A phenylalanine on a helix near the N terminus of the target, UPF0102 protein A2918_03765 from Candidatus Yanofskybacteria, offers an aromatic surface against which a 69-residue minibinder rests its first and third helices. The site continues across charged helical side chains to the edge of a β-strand. All structures and changes in binding described here come from a computational model that evaluates predicted interfaces, and none is measured.

Target sequence: MKNHNYIDFGSFAEGLAEEFLKKRGYKILGRNYRKPWGEVDIIAEKEGIIIFVEVKASDSPAPKGFEPEKRVNDNKIKRIKRAAQTYIQQNNLDNRSWQIDIIAIELNKDRGVAKITHFKNVGV

Starting binder sequence: MSKKEKMEAAREAFRILLDSGGFIEIPEPPADAEGRGADSVVEPRPNPDMSPENRAAFDIFRAFVSANQ

Backbone model:
Amino acid sequence: MKNHNYIDFGSFAEGLAEEFLKKRGYKILGRNYRKPWGEVDIIAEKEGIIIFVEVKASDSPAPKGFEPEKRVNDNKIKRIKRAAQTYIQQNNLDNRSWQIDIIAIELNKDRGVAKITHFKNVGV
Amino acid sequence: MSKKEKMEAAREAFRILLDSGGFIEIPEPPADAEGRGADSVVEPRPNPDMSPENRAAFDIFRAFVSANQ
Repeated sequence: MKNHNYIDFGSFAEGLAEEFLKKRGYKILGRNYRKPWGEVDIIAEKEGIIIFVEVKASDSPAPKGFEPEKRVNDNKIKRIKRAAQTYIQQNNLDNRSWQIDIIAIELNKDRGVAKITHFKNVGV
Repeated sequence: MSKKEKMEAAREAFRILLDSGGFIEIPEPPADAEGRGADSVVEPRPNPDMSPENRAAFDIFRAFVSANQ
């Protein structure tokens, strides 16, 4: 178990998510976009759509299709939406489609592996 | 190596494995009727026929994840 180095663990997970997205053809526009009213871990683009990504990391496996846990808390989705709207306005992207995605990363310490699940277009 | 440097090496190892297909599968699932995509899953699978470069990358990645430092 890691002693209170939560920043490094989350940064690692966000890095894995970024590499995963790049391999899938996403263009990375930004990372760690933060406002007092909301934040977004990764901002990406693919096929003309702006993708606001929340990365959820855990060190235990979860069943695929876990409805309550795959949904990011409703308050978190609202915070992501507020930050996304700010980003869109500040970058003059009002004419672009956008969506929120979640990338769940489950690290298995016993096997030394990662499982990555990409949930597209959540919170609509 | 510092912890940050170990983390960056593990991320680079992950990138190498993604580029070479060293993980089991990286599916791009179809979207549902409301535009929500199906799950995408990447699970590492040790392969005795890995190239030396992929094996080295897998060992680096595995060591970092197992150490949880």

Substitutions are always in the binder, and the starting design is the current lead until a variant improves on it. The first variant combines Lys3 to Glu, Leu18 to Arg and Gln69 to Lys. Lys3 touches target Asn5, Leu18 lies against target Glu19 and Lys23, and Gln69 has no lasting partner. The set is predicted to destabilize the complex strongly, leaving no reliable binding geometry. Arginine near target Lys23 may be repelled, although its effect is not isolated.

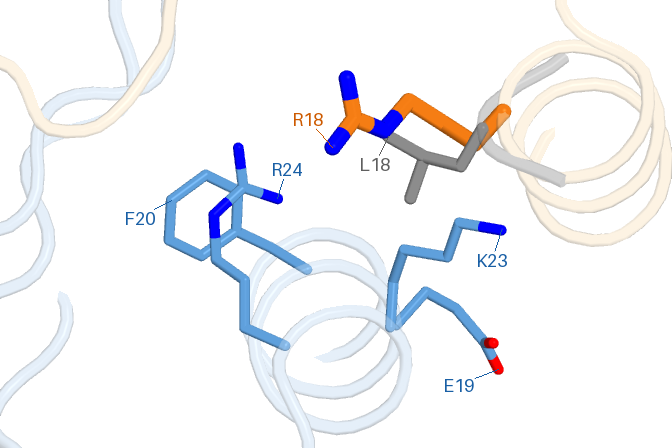
Leu18 to Arg is shown near target Glu19, Phe20, Lys23 and Arg24, with the old side chain gray, the new one orange and target residues blue. Dashes in these pictures mark polar contacts in a single prediction; the discussion ignores those that don't recur across predictions.

Asp39 to Ala alters a loop residue that grazes target His118. Predicted stability is essentially unchanged, and the substitution is not kept. The alanine only brushes target Thr117, His118 and Phe119, suggesting that neither side chain contributes much in this pose.

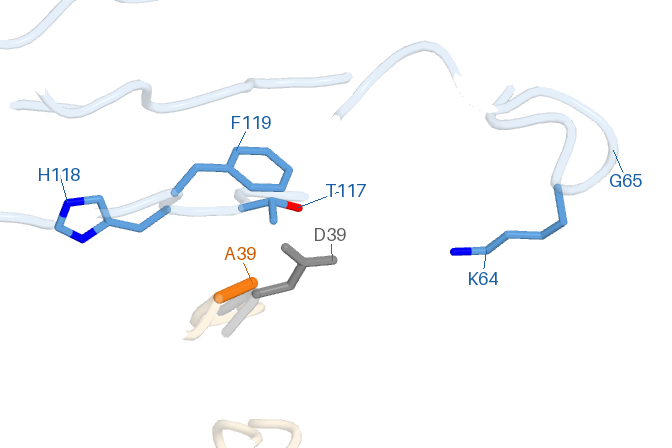
Asp39 to Ala is shown with target Thr117, His118 and Phe119.

The next variant carries Arg11 to Gln, Phe14 to Val and Gly37 to Leu. On the first helix, Arg11 forms salt bridges with target Glu18 and Glu19, and Phe14 meets target Leu16, Glu19 and Ile116. Loop residue Gly37 skims target Lys120. A large destabilization is predicted, and the binder cannot be placed with confidence. Lost charge pairing and reduced hydrophobic bulk are both plausible causes.

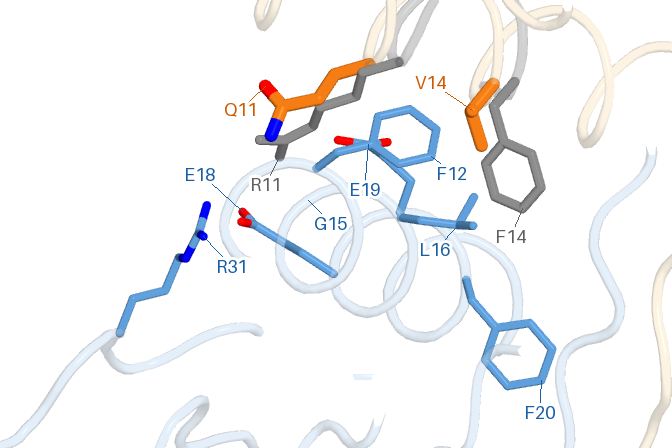
Arg11 to Gln and Phe14 to Val are shown with target Leu16, Glu18 and Glu19.

Leu18 to Tyr, Val41 to Glu and Val65 to Glu replace aliphatic side chains. Leu18 contacts target Glu19 and Lys23, Val41 on the second strand contacts target Lys115, and Val65 on the third helix covers target Gly112. Together they are predicted to destabilize the complex severely. No dependable pose emerges, perhaps because carboxylates are costly to shield from water where valines once packed.

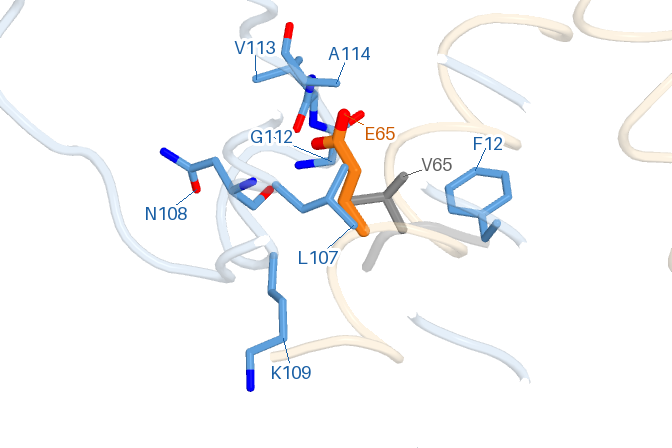
Val65 to Glu is overlaid on the earlier pose, near target Phe12, Gly112 and Val113.

Glu34 to Trp changes a second-helix residue in marginal contact with target Asn121. The modelled complex is about as stable as before, so the current lead stays. Tryptophan finds no persistent partner, which probably leaves its large ring with nothing to add.

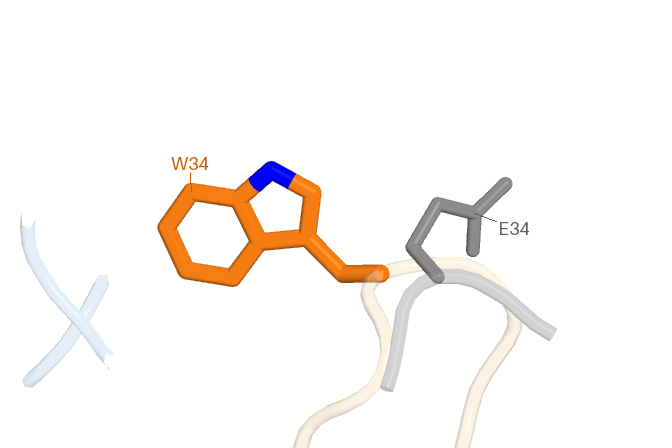
Glu34 to Trp is shown with the old binder overlaid on the new pose and no target residue close enough to draw.

Ala31 to Glu, Gly35 to Arg and Ala38 to Val modify the second helix and the following loop. Ala31 has no regular target contact, while Gly35 and Ala38 lightly touch target Lys120 and His118, respectively. This variant is predicted to stabilize the complex and becomes the current lead. Arg35 lies along target Lys64, pairs with target Glu67 and makes a backbone hydrogen bond to target Lys70. Val38 covers target Thr117 and Phe119, while Glu31 remains unengaged. Nearby, binder Asp32 and Arg36 gain salt bridges to target Lys64 and Glu106, respectively. The benefit probably comes from drawing this segment into the interface, though no single substitution can be credited.

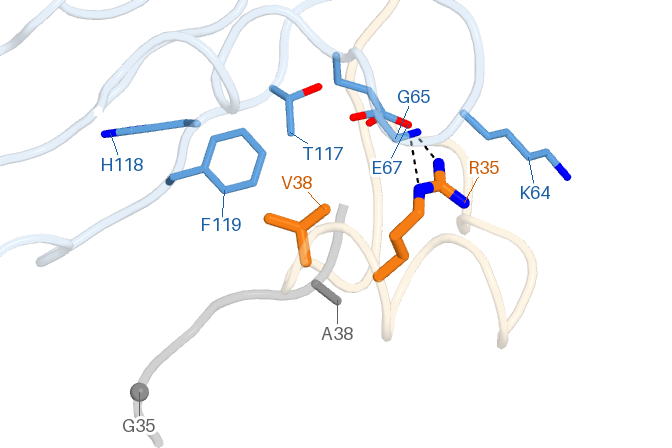
Gly35 to Arg and Ala38 to Val are shown with target Lys64, Glu67, Thr117 and Phe119, the old binder overlaid on the new pose.

On this background, Leu18 to Lys, Asp19 to Glu and Val42 to Arg are combined. Leu18 adjoins target Glu19 and Lys23, and Asp19 just reaches that lysine. Val42 sits against target Phe20 and shares backbone hydrogen bonding with target Ile116. The prediction is a sharp loss of stability, with no credible pose. The new positive charges may be poorly tolerated near target Lys23 and Arg24.

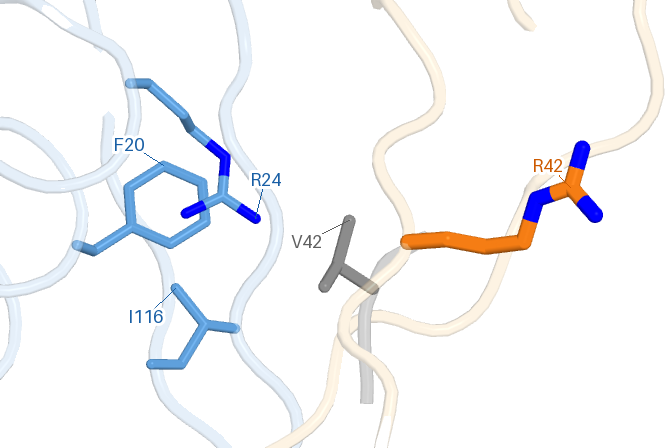
Val42 to Arg is shown with target Phe20, Arg24 and Ile116.

Another variant joins Arg35 to Pro, Val42 to Glu and Ser66 to Lys. Arg35 engages target Lys64, Glu67 and Lys70, Val42 holds target Phe20 and Ile116, and Ser66 hydrogen bonds to the backbone of target Lys109. The combination is predicted to destabilize the complex. Pro35 disengages, Glu42 only grazes target Ala114, and Lys66 leans on target Arg111 and Gly112. The salt bridges of binder Asp32 and Arg36 also disappear, and new backbone bonds to target His118 and Lys120 apparently cannot compensate.

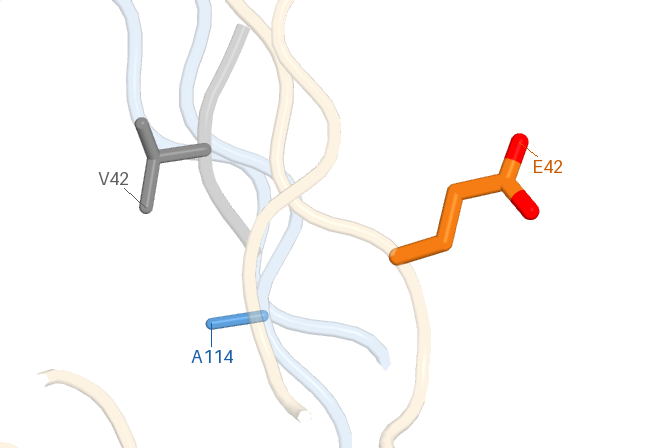
Val42 to Glu is shown with target Ala114, the old binder overlaid on the new pose.

Ala10 to Leu, Leu18 to Phe and Arg35 to Glu follow. Ala10 faces target Phe12, Leu18 meets target Glu19 and Lys23, and Arg35 pairs with target Glu67. Computed stability falls steeply, and the binder's placement becomes uncertain. Larger side chains may crowd the helical interface, while the charge reversal could repel target Glu67.

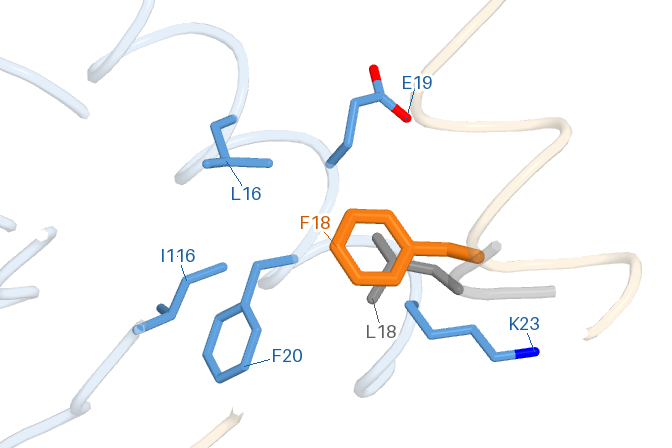
Leu18 to Phe is shown with target Leu16, Glu19, Phe20 and Lys23.

Glu43 to Met changes a second-strand residue that makes only glancing contact with target Ala114 and Lys115. It is predicted to stabilize the complex greatly and is carried forward in the current lead. Methionine touches the same residues just as lightly, so its own contacts do not explain the gain. Elsewhere, binder Phe23 gains packing against target Ala114 and Ile116, binder Met7 meets target Ser11, and binder Pro44 leaves target Ala114. The effect may be an indirect adjustment in how the binder's strands sit.

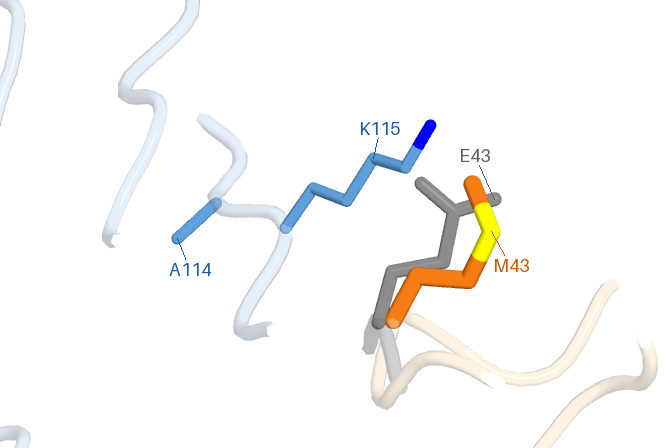
Glu43 to Met is shown with target Ala114 and Lys115.

Asp39 to Glu, Val42 to Glu and Ser66 to Met are then introduced. In the current lead, Asp39 has no consistent partner, Val42 contacts target Phe20 and Ile116, and Ser66 bonds to target Lys109. The model predicts a less stable complex. The pose shifts, with Glu39 pairing with target Arg24 and Lys120, Glu42 pairing with target Arg111, and Met66 touching target Gly112. These salt bridges seem not to repay the lost packing of binder Val42 and Phe23.

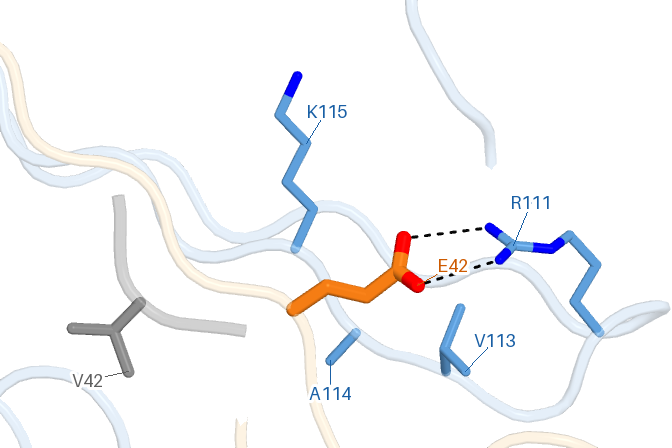
Val42 to Glu is shown with target Arg111 and Val113, the old binder overlaid on the new pose.

A related variant contains Asp39 to Glu, Asp59 to Leu and Ser66 to Met. Neither aspartate steadily touches the target, whereas Ser66 bonds to target Lys109. Here the predicted destabilization is large. The binder moves, Glu39 pairs with target Arg24, Met66 meets target Arg111 and Gly112, and binder Glu28 loses its salt bridge to target Lys115. Leu59, on the third helix, stays off the interface, and the contacts do not readily explain the size of the penalty.

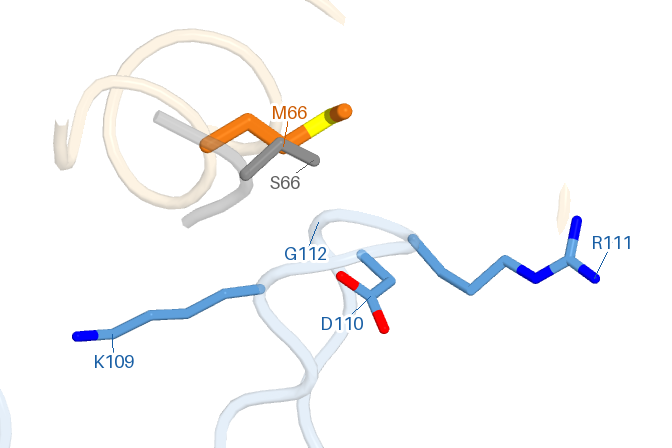
Ser66 to Met is shown with target Lys109, Arg111 and Gly112.

Arg15 to Glu, Leu18 to Gln and Glu28 to Asn affect the first helix and a loop. Arg15 and Leu18 both rest on target Glu19, Leu18 also reaches target Lys23, and Glu28 pairs with target Lys115. These substitutions are predicted to destabilize the complex substantially. In a displaced pose, Gln18 hydrogen bonds to target Glu19 and Arg24, but Glu15 sits near the like charge of target Glu19 and Asn28 has no partner. Repulsion and lost charge pairing probably both contribute.

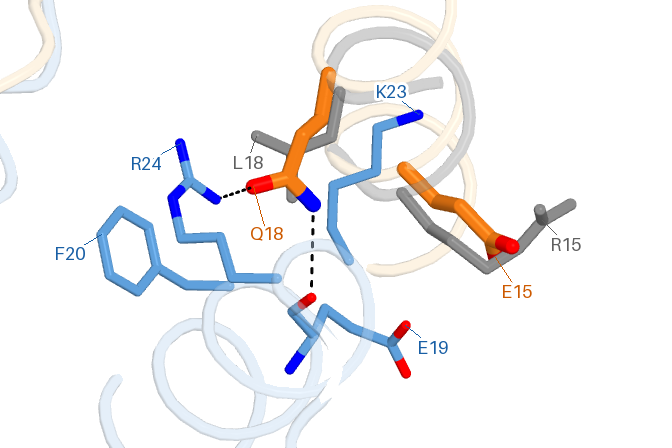
Leu18 to Gln and Arg15 to Glu are shown with target Glu19, Lys23 and Arg24.

Val42 to Glu, made alone, replaces the valine that packs against target Phe20 and pairs through its backbone with target Ile116. Predicted stability declines. Glutamate merely skims target Ala114 and Lys115, and the binder shifts. This supports the inference that the strand edge favors a nonpolar, β-branched residue here, consistent with every variant that places a charge at this position.

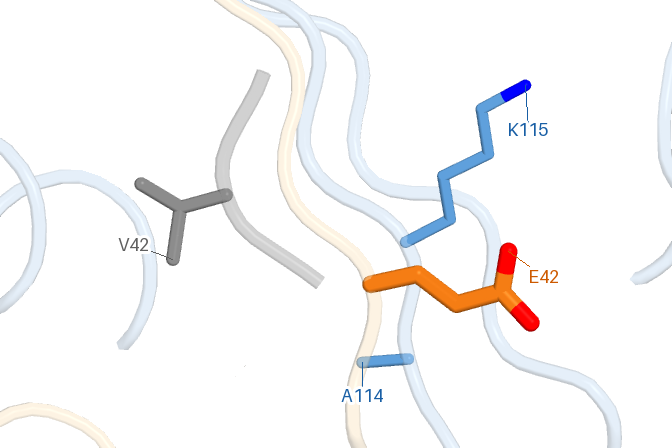
Val42 to Glu is shown with target Ala114 and Lys115, the old binder overlaid on the new pose.

The next combination is Asp32 to Ala, Arg36 to Pro and Val41 to Ile. Asp32 pairs with target Lys64, and Val41 touches target Lys115 and Thr117. Arg36 bridges to target Glu69 and Glu106 while lying across target Glu67, Thr117 and Phe119. Destabilization is predicted. Ala32 and Pro36 lose contact, and Ile41 takes up the interactions with target Phe20 and Ile116 that Val42 makes in the current lead. The strand appears to slip in register, possibly because the second helix is no longer anchored.

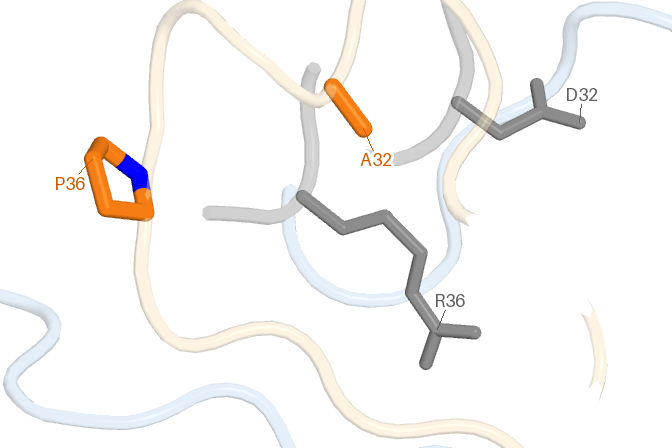
Arg36 to Pro and Asp32 to Ala are shown with the old binder overlaid on the new pose and no target residue close enough to draw.

Ser66 to Met, by itself, removes the hydroxyl that bonds to the backbone of target Lys109. It is predicted to destabilize the complex. Methionine settles against target Arg111 and Gly112, and binder Phe23 loses contact with target Ile116. Packing on this loop seems a poor exchange for the hydrogen bond.

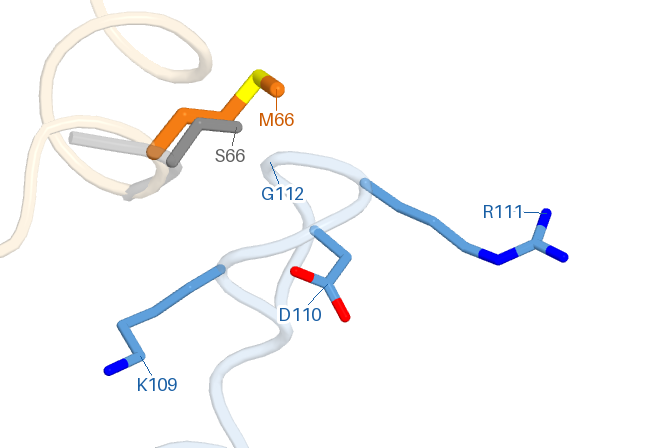
Ser66 to Met is shown beside target Lys109, Asp110, Arg111 and Gly112.

Asp19 to Glu, Arg35 to Ser and Ser66 to Glu alter polar contacts. Asp19 and Arg35 form salt bridges with target Lys23 and Glu67, respectively, and Ser66 bonds to target Lys109. The computed complex is less stable than that of the current lead. As the binder shifts, its Glu19 and Glu66 keep only faint contact and Ser35 has none that persists. The loss may be shared among these peripheral anchors.

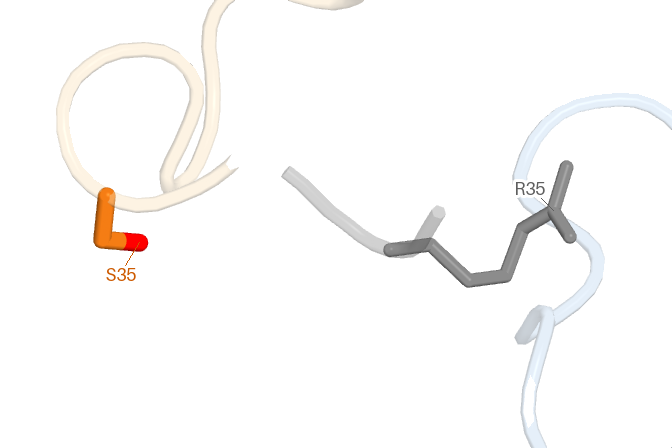
Arg35 to Ser is shown with the old binder overlaid on the new pose and no target residue within drawing range.

The best design overall carries Ala31 to Glu, Gly35 to Arg, Ala38 to Val and Glu43 to Met. It is predicted to form a much more stable complex than the starting design, with a confidently modelled interface.

Final binder sequence: MSKKEKMEAAREAFRILLDSGGFIEIPEPPEDAERRGVDSVVMPRPNPDMSPENRAAFDIFRAFVSANQ

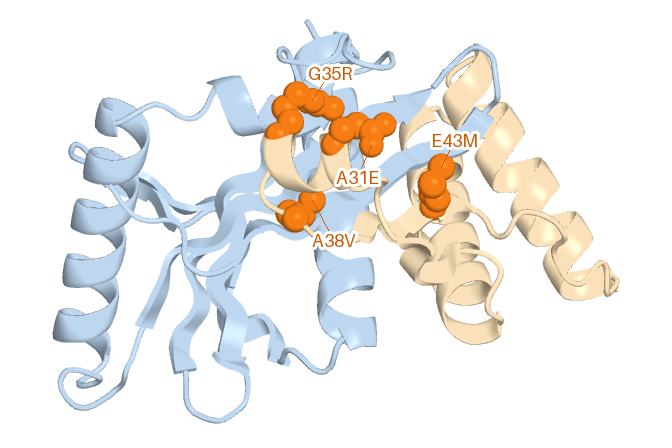
The final complex is shown with the target pale blue, the binder pale orange and the substituted side chains as orange spheres.

The predictions favor a binder with a closely fitted nonpolar center. Binder Met7, Ala10, Phe61, Phe64 and Val65 surround target Phe12, while the rings of binder Phe14 and Phe23 meet target Ile116. Single substitutions support valine over glutamate at binder position 42, against target Phe20 and the strand edge, and a small hydrogen-bonding serine over methionine at 66. They also favor methionine over glutamate at 43, apparently for indirect reasons.

Around this center, the predictions favor complementary charges: arginines at binder positions 11, 35 and 36 facing target glutamates, and acidic residues at 19, 28 and 32 facing target lysines. Binder Val38 adds packing on target Thr117 and Phe119. The evidence here comes from modelled contacts and combined substitutions, as does the case for keeping binder Leu18, whose replacements all occur in strongly destabilized variants. Changes to avoid, on these predictions, include a charge at position 42, proline in the second helix, an acid beside target Glu19, and new salt bridges gained at the cost of the existing strand packing.